Mutations in a minibinder against a polymerase beta nucleotidyltransferase domain-containing protein

The target is a polymerase beta nucleotidyltransferase domain-containing protein from the Microgenomates group, and the sequence used may be one domain of it. Its site is a helical surface that mixes aliphatic and aromatic side chains with polar and charged ones. All structures and changes in binding described here are computed, and none is measured.

Target sequence: MKNPISQNTINKITSLLASEKEIISAYVFGSRAKGKETKSSDLDIGILCLEKSAVNQRRLATDIQKLISGTETDVVLADLSNNPLLLIQIINGNLIYEKNSRERTNLESRVLFSYEDSKHFRNIKKFYLEKSFKEGIYAY

Starting binder, 65 residues: SLRALFRLFKERGLLENYPSWREEEREAVESALREIAESSDDEMVRPVARKLLQILRELLEEDEQ

The two are predicted to dock like this:
């Protein structure tokens, strides 16, 4: 499925994002990545940075929405402190901005490894919850 | 172990000095990424692992020239 954002609009978004030195990369993700079950008016943009507290997400989302007329746009600003499940979904999206290839690829590798690391802990937690249920001991 | 390798890359960044890493470390990283790319049942990680593996190999080819 093709990117619903025109190249002219993408260029405007990249100019906006390039003015924020903390922003490393941006992607169209979410239901677009799955291809079929999209709300016709929703667009999800995931933006990765090194330290999200240094970026005003509300202002950024407002500015991006002004550039994308006619489509309701959700902007998610994230860094490595965010849920790894969210992060892996973002980087599997369609890349629309990168500060440079080296920094984007380094950050994506850290997302992958954070996600794989978190799977190990999720499996341990699932094991103990299932054990507690079988033994009549519920998680507190 | 795979977990130890992931912690190492989380701390060092993957591309910073990759061509200058010890051969054993590079082989372990590429083996882990190849296993994920080819054998993981998690569809979220296979494309990312494949992308990273290709980039690491390209970095080594550039360094050899």
């Amino acid at each position: 499925m093709k990117n619903p954002i025109s190249q002219n609009t993408i260029n405007k978004i990249t100019s906006l994002l390039a003015s924020e030195k903390e922003i490393i990369s941006a992607y169209v993700f979410g239901s677009r990545a799955k291809g079929k079950e999209t709300k016709s008016s929703d667009l999800d943009i995931g933006i990765l940075c090194l330290e999200k507290s240094a970026v005003n997400q509300r202002r950024l989302a407002t500015d991006i929405q002004k550039l994308i007329s006619g489509t309701e746009t959700d902007v998610v600003l994230a860094d490595l402190s965010n849920n790894p499940l969210l992060l892996i979904q973002i980087i599997n999206g369609n890349l629309i901005y990168e500060k440079n290839s080296r920094e984007r690829t380094n950050l994506e590798s850290r997302v992958l490894f954070s996600y794989e690391d978190s799977k190990h802990f999720r499996n341990i937690k699932k094991f103990y919850l299932e054990k507690s249920f079988k033994e009549g001991i519920y998680a507190y | 172990s795979l977990r130890a390798l992931f912690r190492l890359f989380k701390e060092r960044g993957l591309l910073e000095n990759y061509p200058s890493w010890r051969e054993e470390e590079r082989e372990a990283v590429e083996s882990a990424l190849r296993e994920i790319a080819e054998s993981s049942d998690d569809e979220m990680v296979r494309p990312v692992a494949r992308k990273l593996l290709q980039i690491l190999r390209e970095l080594l080819e550039e360094d050899e020239q």

In the starting model, the binder's first helix sets F6 and F9 against target F113, its second helix meets target R102, T105 and N106, and its fourth runs past target I88, I91 and L112. Each trial mutates the incumbent, meaning the best binder so far, and is compared with it.

Trial 1 makes F6G/L33R/V45I/V48F, and predicted affinity falls sharply. Binder F6 and L33 originally rest on target F113, while V45 and V48 in the fourth helix cover target L112. The variant cannot be placed reliably, so its contacts are unknown. Removing a ring, adding a charge and crowding a hydrophobic patch could each contribute.

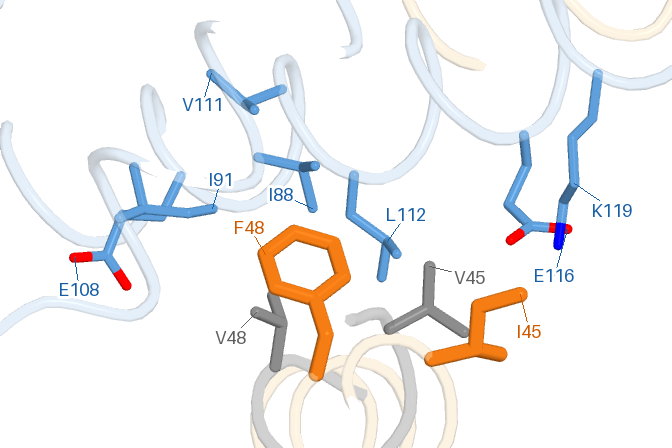
V48F and V45I laid onto the earlier pose near target I88, I91 and L112, with old side chains gray, new ones orange and target residues blue. Only one of the repeated predictions is pictured each time, with dashes for its possible hydrogen bonds; a bond that most other predictions lack is treated as absent in the text.

Trial 2, V48A alone, leaves computed binding about the same, and the incumbent stays. Valine contacts target I91 and L112, whereas alanine only grazes L112. The pose shifts, bringing binder F6 to target L112 and binder K51 to target I91, which may offset lost hydrogen bonds to target N92 and Y115.

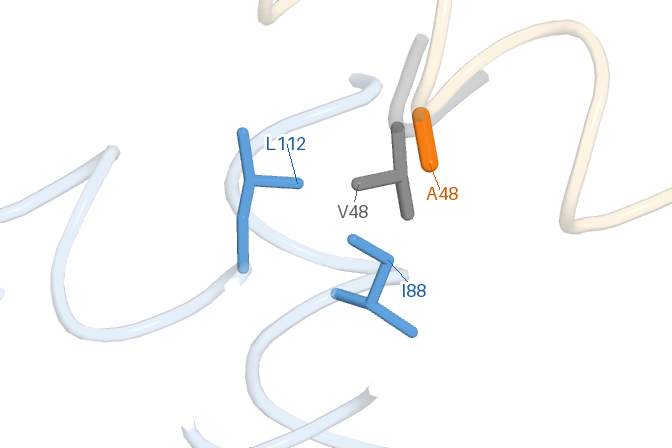
V48A near target I88 and L112, with the old binder laid onto the new pose.

In trial 3, E62R is predicted to strengthen binding greatly. The glutamate, near the end of the fourth helix, has no steady partner. In a shifted pose, arginine hydrogen-bonds to target T105 and the backbone of S101, and lies against target R102. Its reach and hydrogen-bond donors apparently outweigh the nearby like charge. This variant becomes the incumbent.

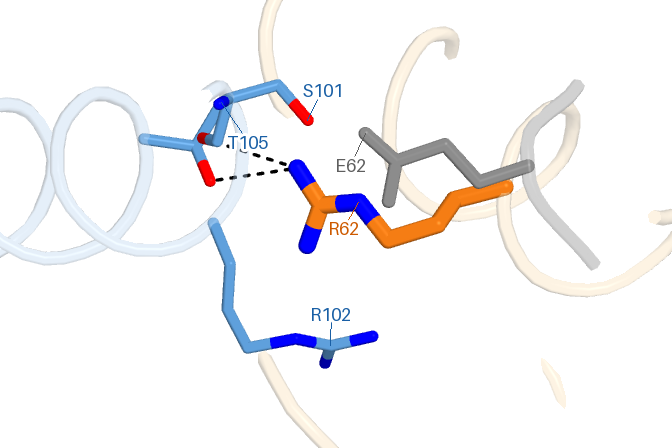
E62R near target S101, R102 and T105, with the old binder laid onto the new pose.

Trial 4 introduces F6S/L15I/K51F/R62Q, and computed binding goes down steeply. In the incumbent, binder F6 and L15 touch target F113, binder K51 forms a salt bridge with target E108 and a hydrogen bond to the I91 backbone, and binder R62 holds the end of the site. Phenylalanine cannot supply the lysine's polar bonds, but the variant has no dependable pose and no single mutation can be blamed.

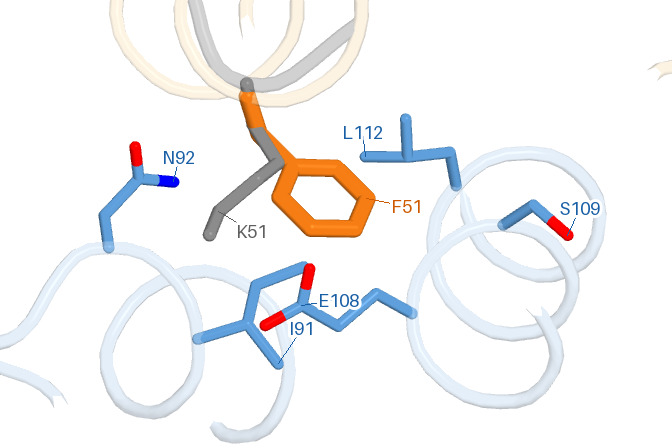
K51F laid onto the earlier pose near target I91, E108 and L112.

With R3L/F6V/F9Y/R62N in trial 5, predicted affinity falls far below the incumbent's. In the first helix, L3 loses arginine's hydrogen bond to target H120, V6 keeps target F113 but not L112 or E116, and Y9 has no lasting contact. Binder N62 also disengages. Loosening both ends of the interface plausibly explains the drop and the shifted pose.

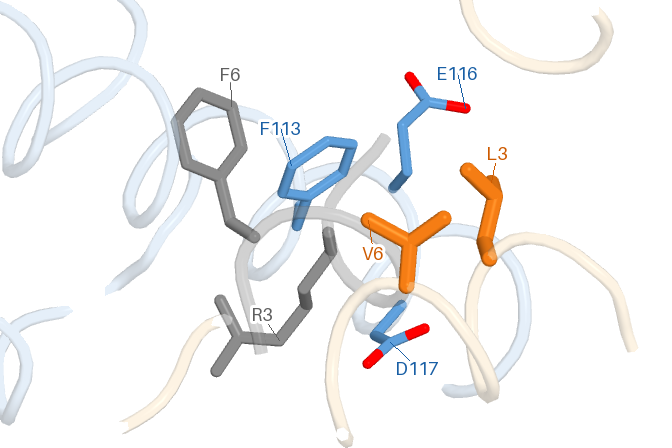
R3L and F6V near target F113, E116 and D117, with the old binder laid onto the new pose.

Trial 6, I55R, is predicted to weaken binding severely. Isoleucine in the fourth helix sits against target E108 and S109. Arginine instead meets target T105, and the whole binder takes a different pose. A long, charged side chain seems hard to accommodate where the helices come together.

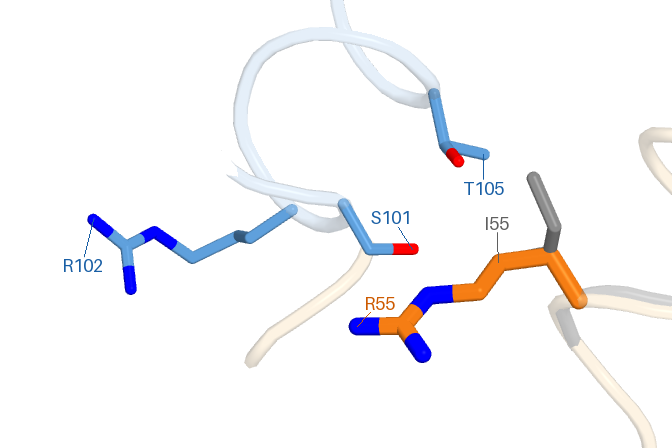
I55R near target S101, R102 and T105, with the old binder laid onto the new pose.

Trial 7 combines K10R/L15T/N17A/P47I, and predicted affinity rises. In the second helix, T15 gives up leucine's contact with target F113 but adds a hydrogen bond to target S109, a suitable partner for a small hydroxyl side chain. In the fourth, I47 settles against target N92, which proline only brushes. Binder R10 keeps lysine's contacts, and position 17 remains without any. The new contacts at 15 and 47 are plausible contributors, although the trial does not separate them. All four mutations pass into the new incumbent.

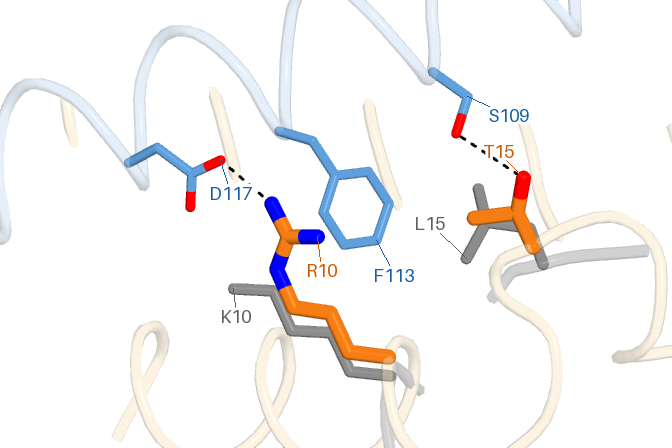
K10R and L15T with target S109, F113 and D117.

For F6L/R10L/K51R/E58K in trial 8, computed binding goes down by a large margin. Binder L10 loses the salt bridge to target D117, and the charge reversal at 58, in the fourth helix, removes the one to target R104. Binder L6 retains only target F113, while R51 keeps lysine's polar bonds without its close packing. The pose shifts, and the cost may be spread across these losses.

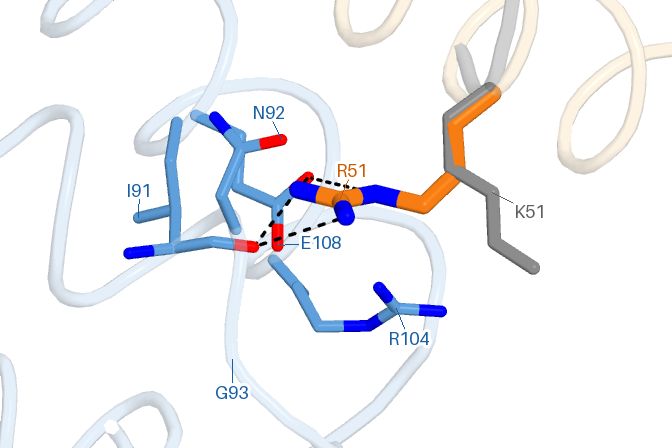
K51R near target I91, R104 and E108, with the old binder laid onto the new pose.

Trial 9 makes L52Y, and predicted affinity falls a long way. Both side chains reach target L112 from the fourth helix, but with tyrosine, binder F6 leaves L112, R10 leaves target F113, and T15 loses its hydrogen bond to target S109. The larger ring probably disturbs the fit of its neighbors.

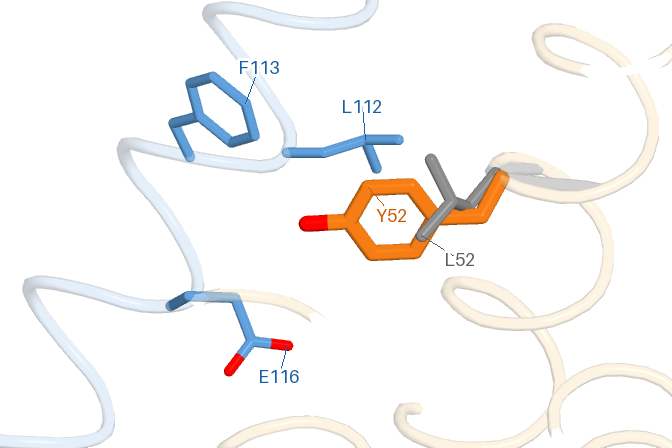
L52Y with target L112, F113 and E116.

In trial 10, I47V makes little difference to predicted affinity and is not retained. Valine still rests on target N92, although binder V48 loses touch with target I88. A smaller branched side chain appears sufficient here.

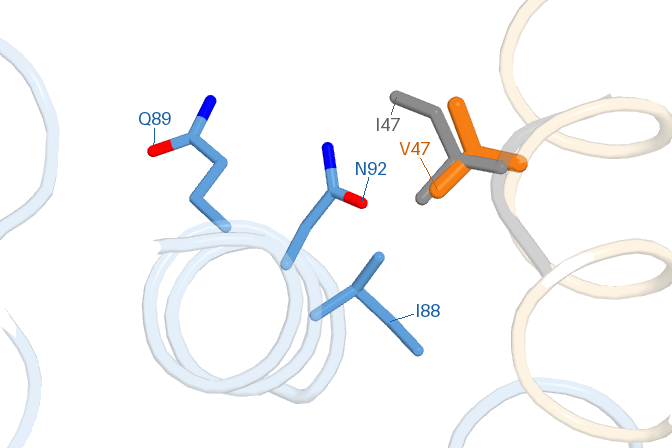
I47V with target I88, Q89 and N92.

Trial 11, F9W/E16D/V48W/K51E, is predicted to weaken binding greatly. No trustworthy pose emerges. In the incumbent, F9 lies on target F113 and V48 on target I88 and Y115, where tryptophans may be too bulky. Binder E16 pairs with target R102, and K51 with target E108, which a glutamate would be expected to repel. These possible causes remain entangled.

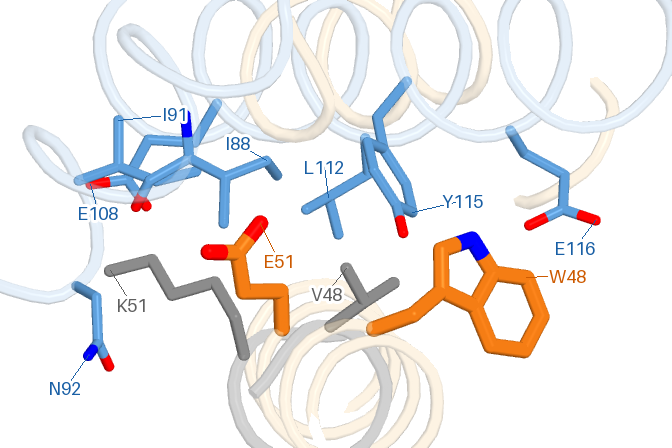
K51E and V48W laid onto the earlier pose near target I88, E108, L112 and Y115.

After R3H/A17K/I55V/L59N in trial 12, computed binding holds roughly level, and the incumbent is kept. Binder H3 trades contact with target H120 for a hydrogen bond to E116, and binder K17 has no steady partner. In the fourth helix, V55 only skims the surface that isoleucine covers, while N59 gains a hydrogen bond to target T105. Gains and losses may cancel, or each may be small.

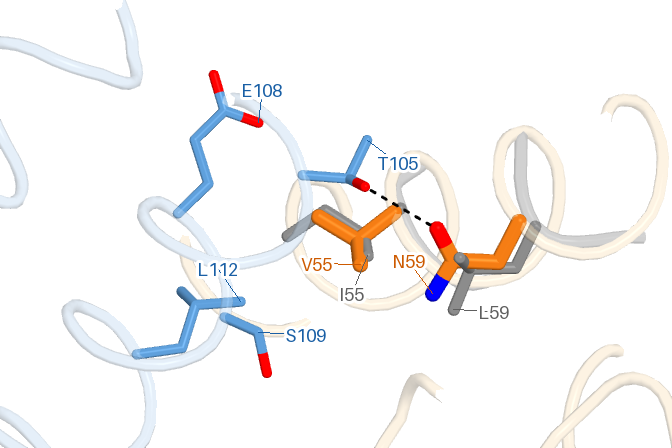
I55V and L59N with target T105, E108, S109 and L112.

Trial 13 makes E16Q/R22P/S31A/D63A, with predicted affinity essentially unchanged. Binder Q16, in the second helix, loses the salt bridge to target R102 and lightly touches target N106. The other positions have no steady target contact before or after. None of these mutations is carried forward.

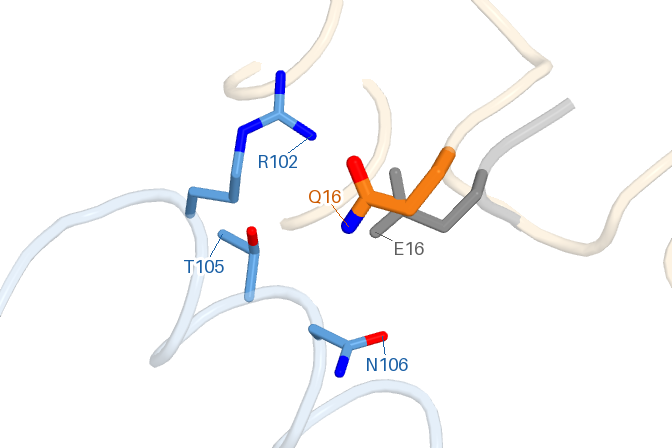
E16Q with target R102, T105 and N106.

The reversion R10K in trial 14 leaves computed binding about where it is. Lysine, like arginine, lies along target F113 and forms a salt bridge with D117, so either long, basic side chain seems to serve. The incumbent keeps R10.

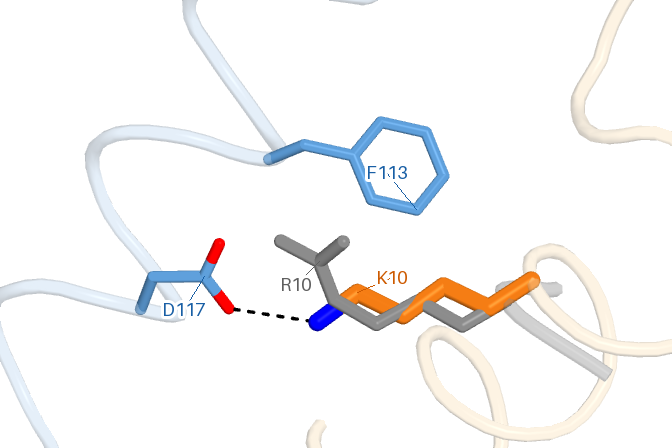
R10K with target F113 and D117.

Trial 15, E16I, has no clear effect on predicted affinity and is not adopted. Isoleucine gives up the salt bridge to target R102 and finds no replacement, which suggests that this ion pair contributes little.

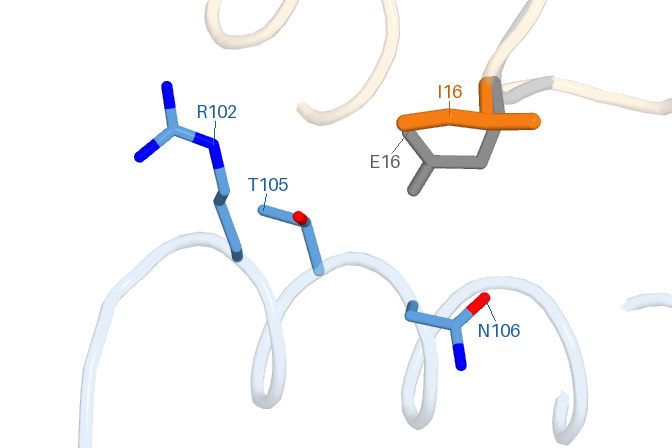
E16I with target R102, T105 and N106.

In trial 16, F6W is predicted to weaken binding. Tryptophan keeps target F113 and E116 and reaches D117, but loses L112. Binder R10 also parts from target F113, and binder I55 and E58 from target S109 and T105, respectively. Despite some new contacts, the larger ring appears to seat the binder less well.

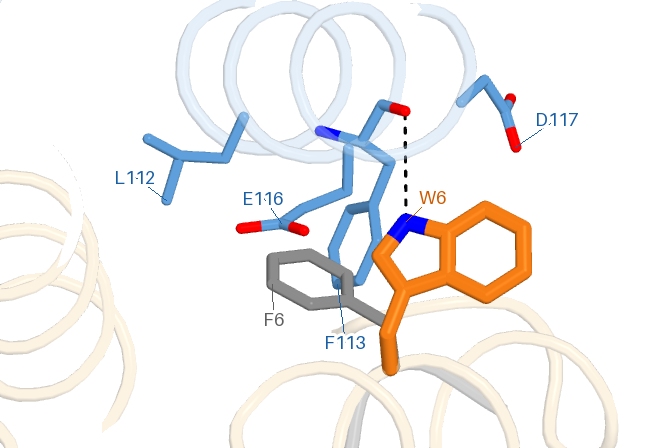
F6W with target L112, F113, E116 and D117.

Trial 17 makes F6S, and computed binding goes down. Serine still touches target F113 and E116 but not L112, and binder I55 and E58 lose the same contacts as with tryptophan. A new hydrogen bond from binder R10 to the target F113 backbone is among gains that do not compensate. Since leucine and valine also miss target L112 in their combined trials, phenylalanine's particular shape seems to matter.

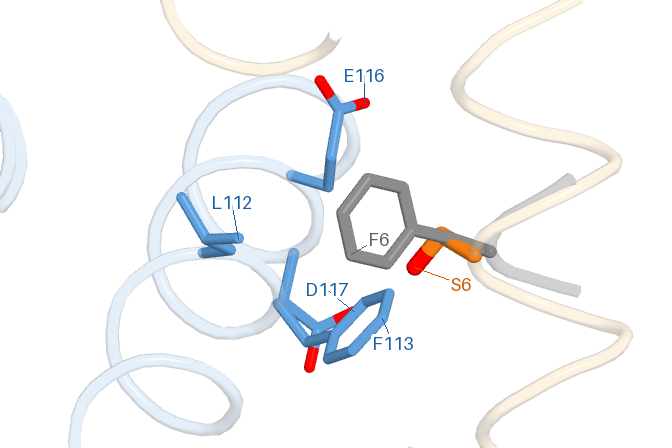
F6S with target L112, F113, E116 and D117.

With E16P in trial 18, predicted affinity falls. The salt bridge to target R102 disappears, but glutamine and isoleucine lose it without evident cost. Here binder T15 also loses its hydrogen bond to target S109, suggesting that proline distorts the backbone of the second helix.

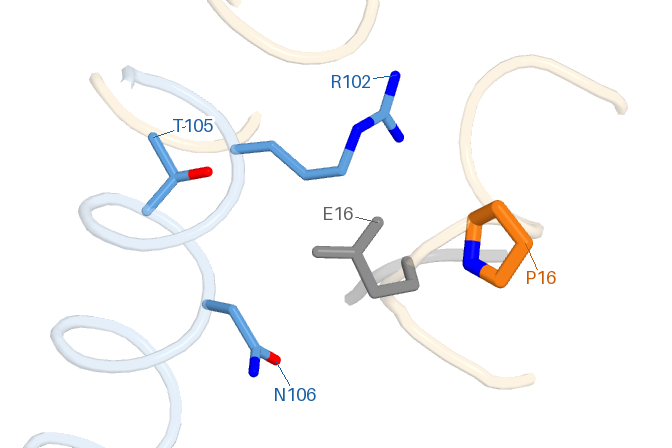
E16P with target R102, T105 and N106.

The best design overall is that of trial 7, which carries K10R/L15T/N17A/P47I/E62R. Its predicted binding is far stronger than that of the starting binder, and its interface is modelled with confidence.

Final binder: SLRALFRLFRERGLTEAYPSWREEEREAVESALREIAESSDDEMVRIVARKLLQILRELLERDEQ

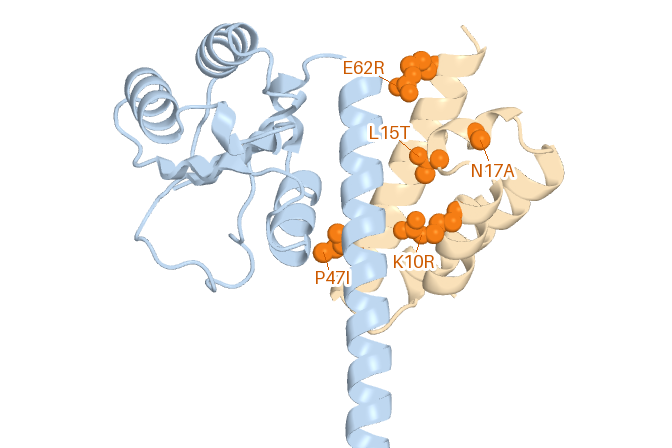
The whole final complex, with the target pale blue, the binder pale orange and side chains that differ from the start as orange spheres.

The predictions favor a binder with closely fitted hydrophobic side chains at the center of the site and polar contacts around them. The clearest gain comes from arginine at binder position 62, hydrogen-bonding to target S101 and T105. Single mutations also support phenylalanine at 6 against target L112, F113 and E116, leucine at 52 against target L112, and isoleucine over arginine at 55. Position 10 accepts lysine or arginine opposite target D117, 47 accepts isoleucine or valine, and 48 tolerates alanine in the starting design. Support for binder F9 on target F113, T15 on target S109, K51 on target E108 and E58 on target R104 is less direct, since these positions change only in combinations. Position 16 does not need its charge. The predictions disfavor tryptophan or serine at 6, tyrosine at 52, arginine at 55 and proline at 16, as well as combinations that crowd the hydrophobic center or reverse the charges at 51 or 58.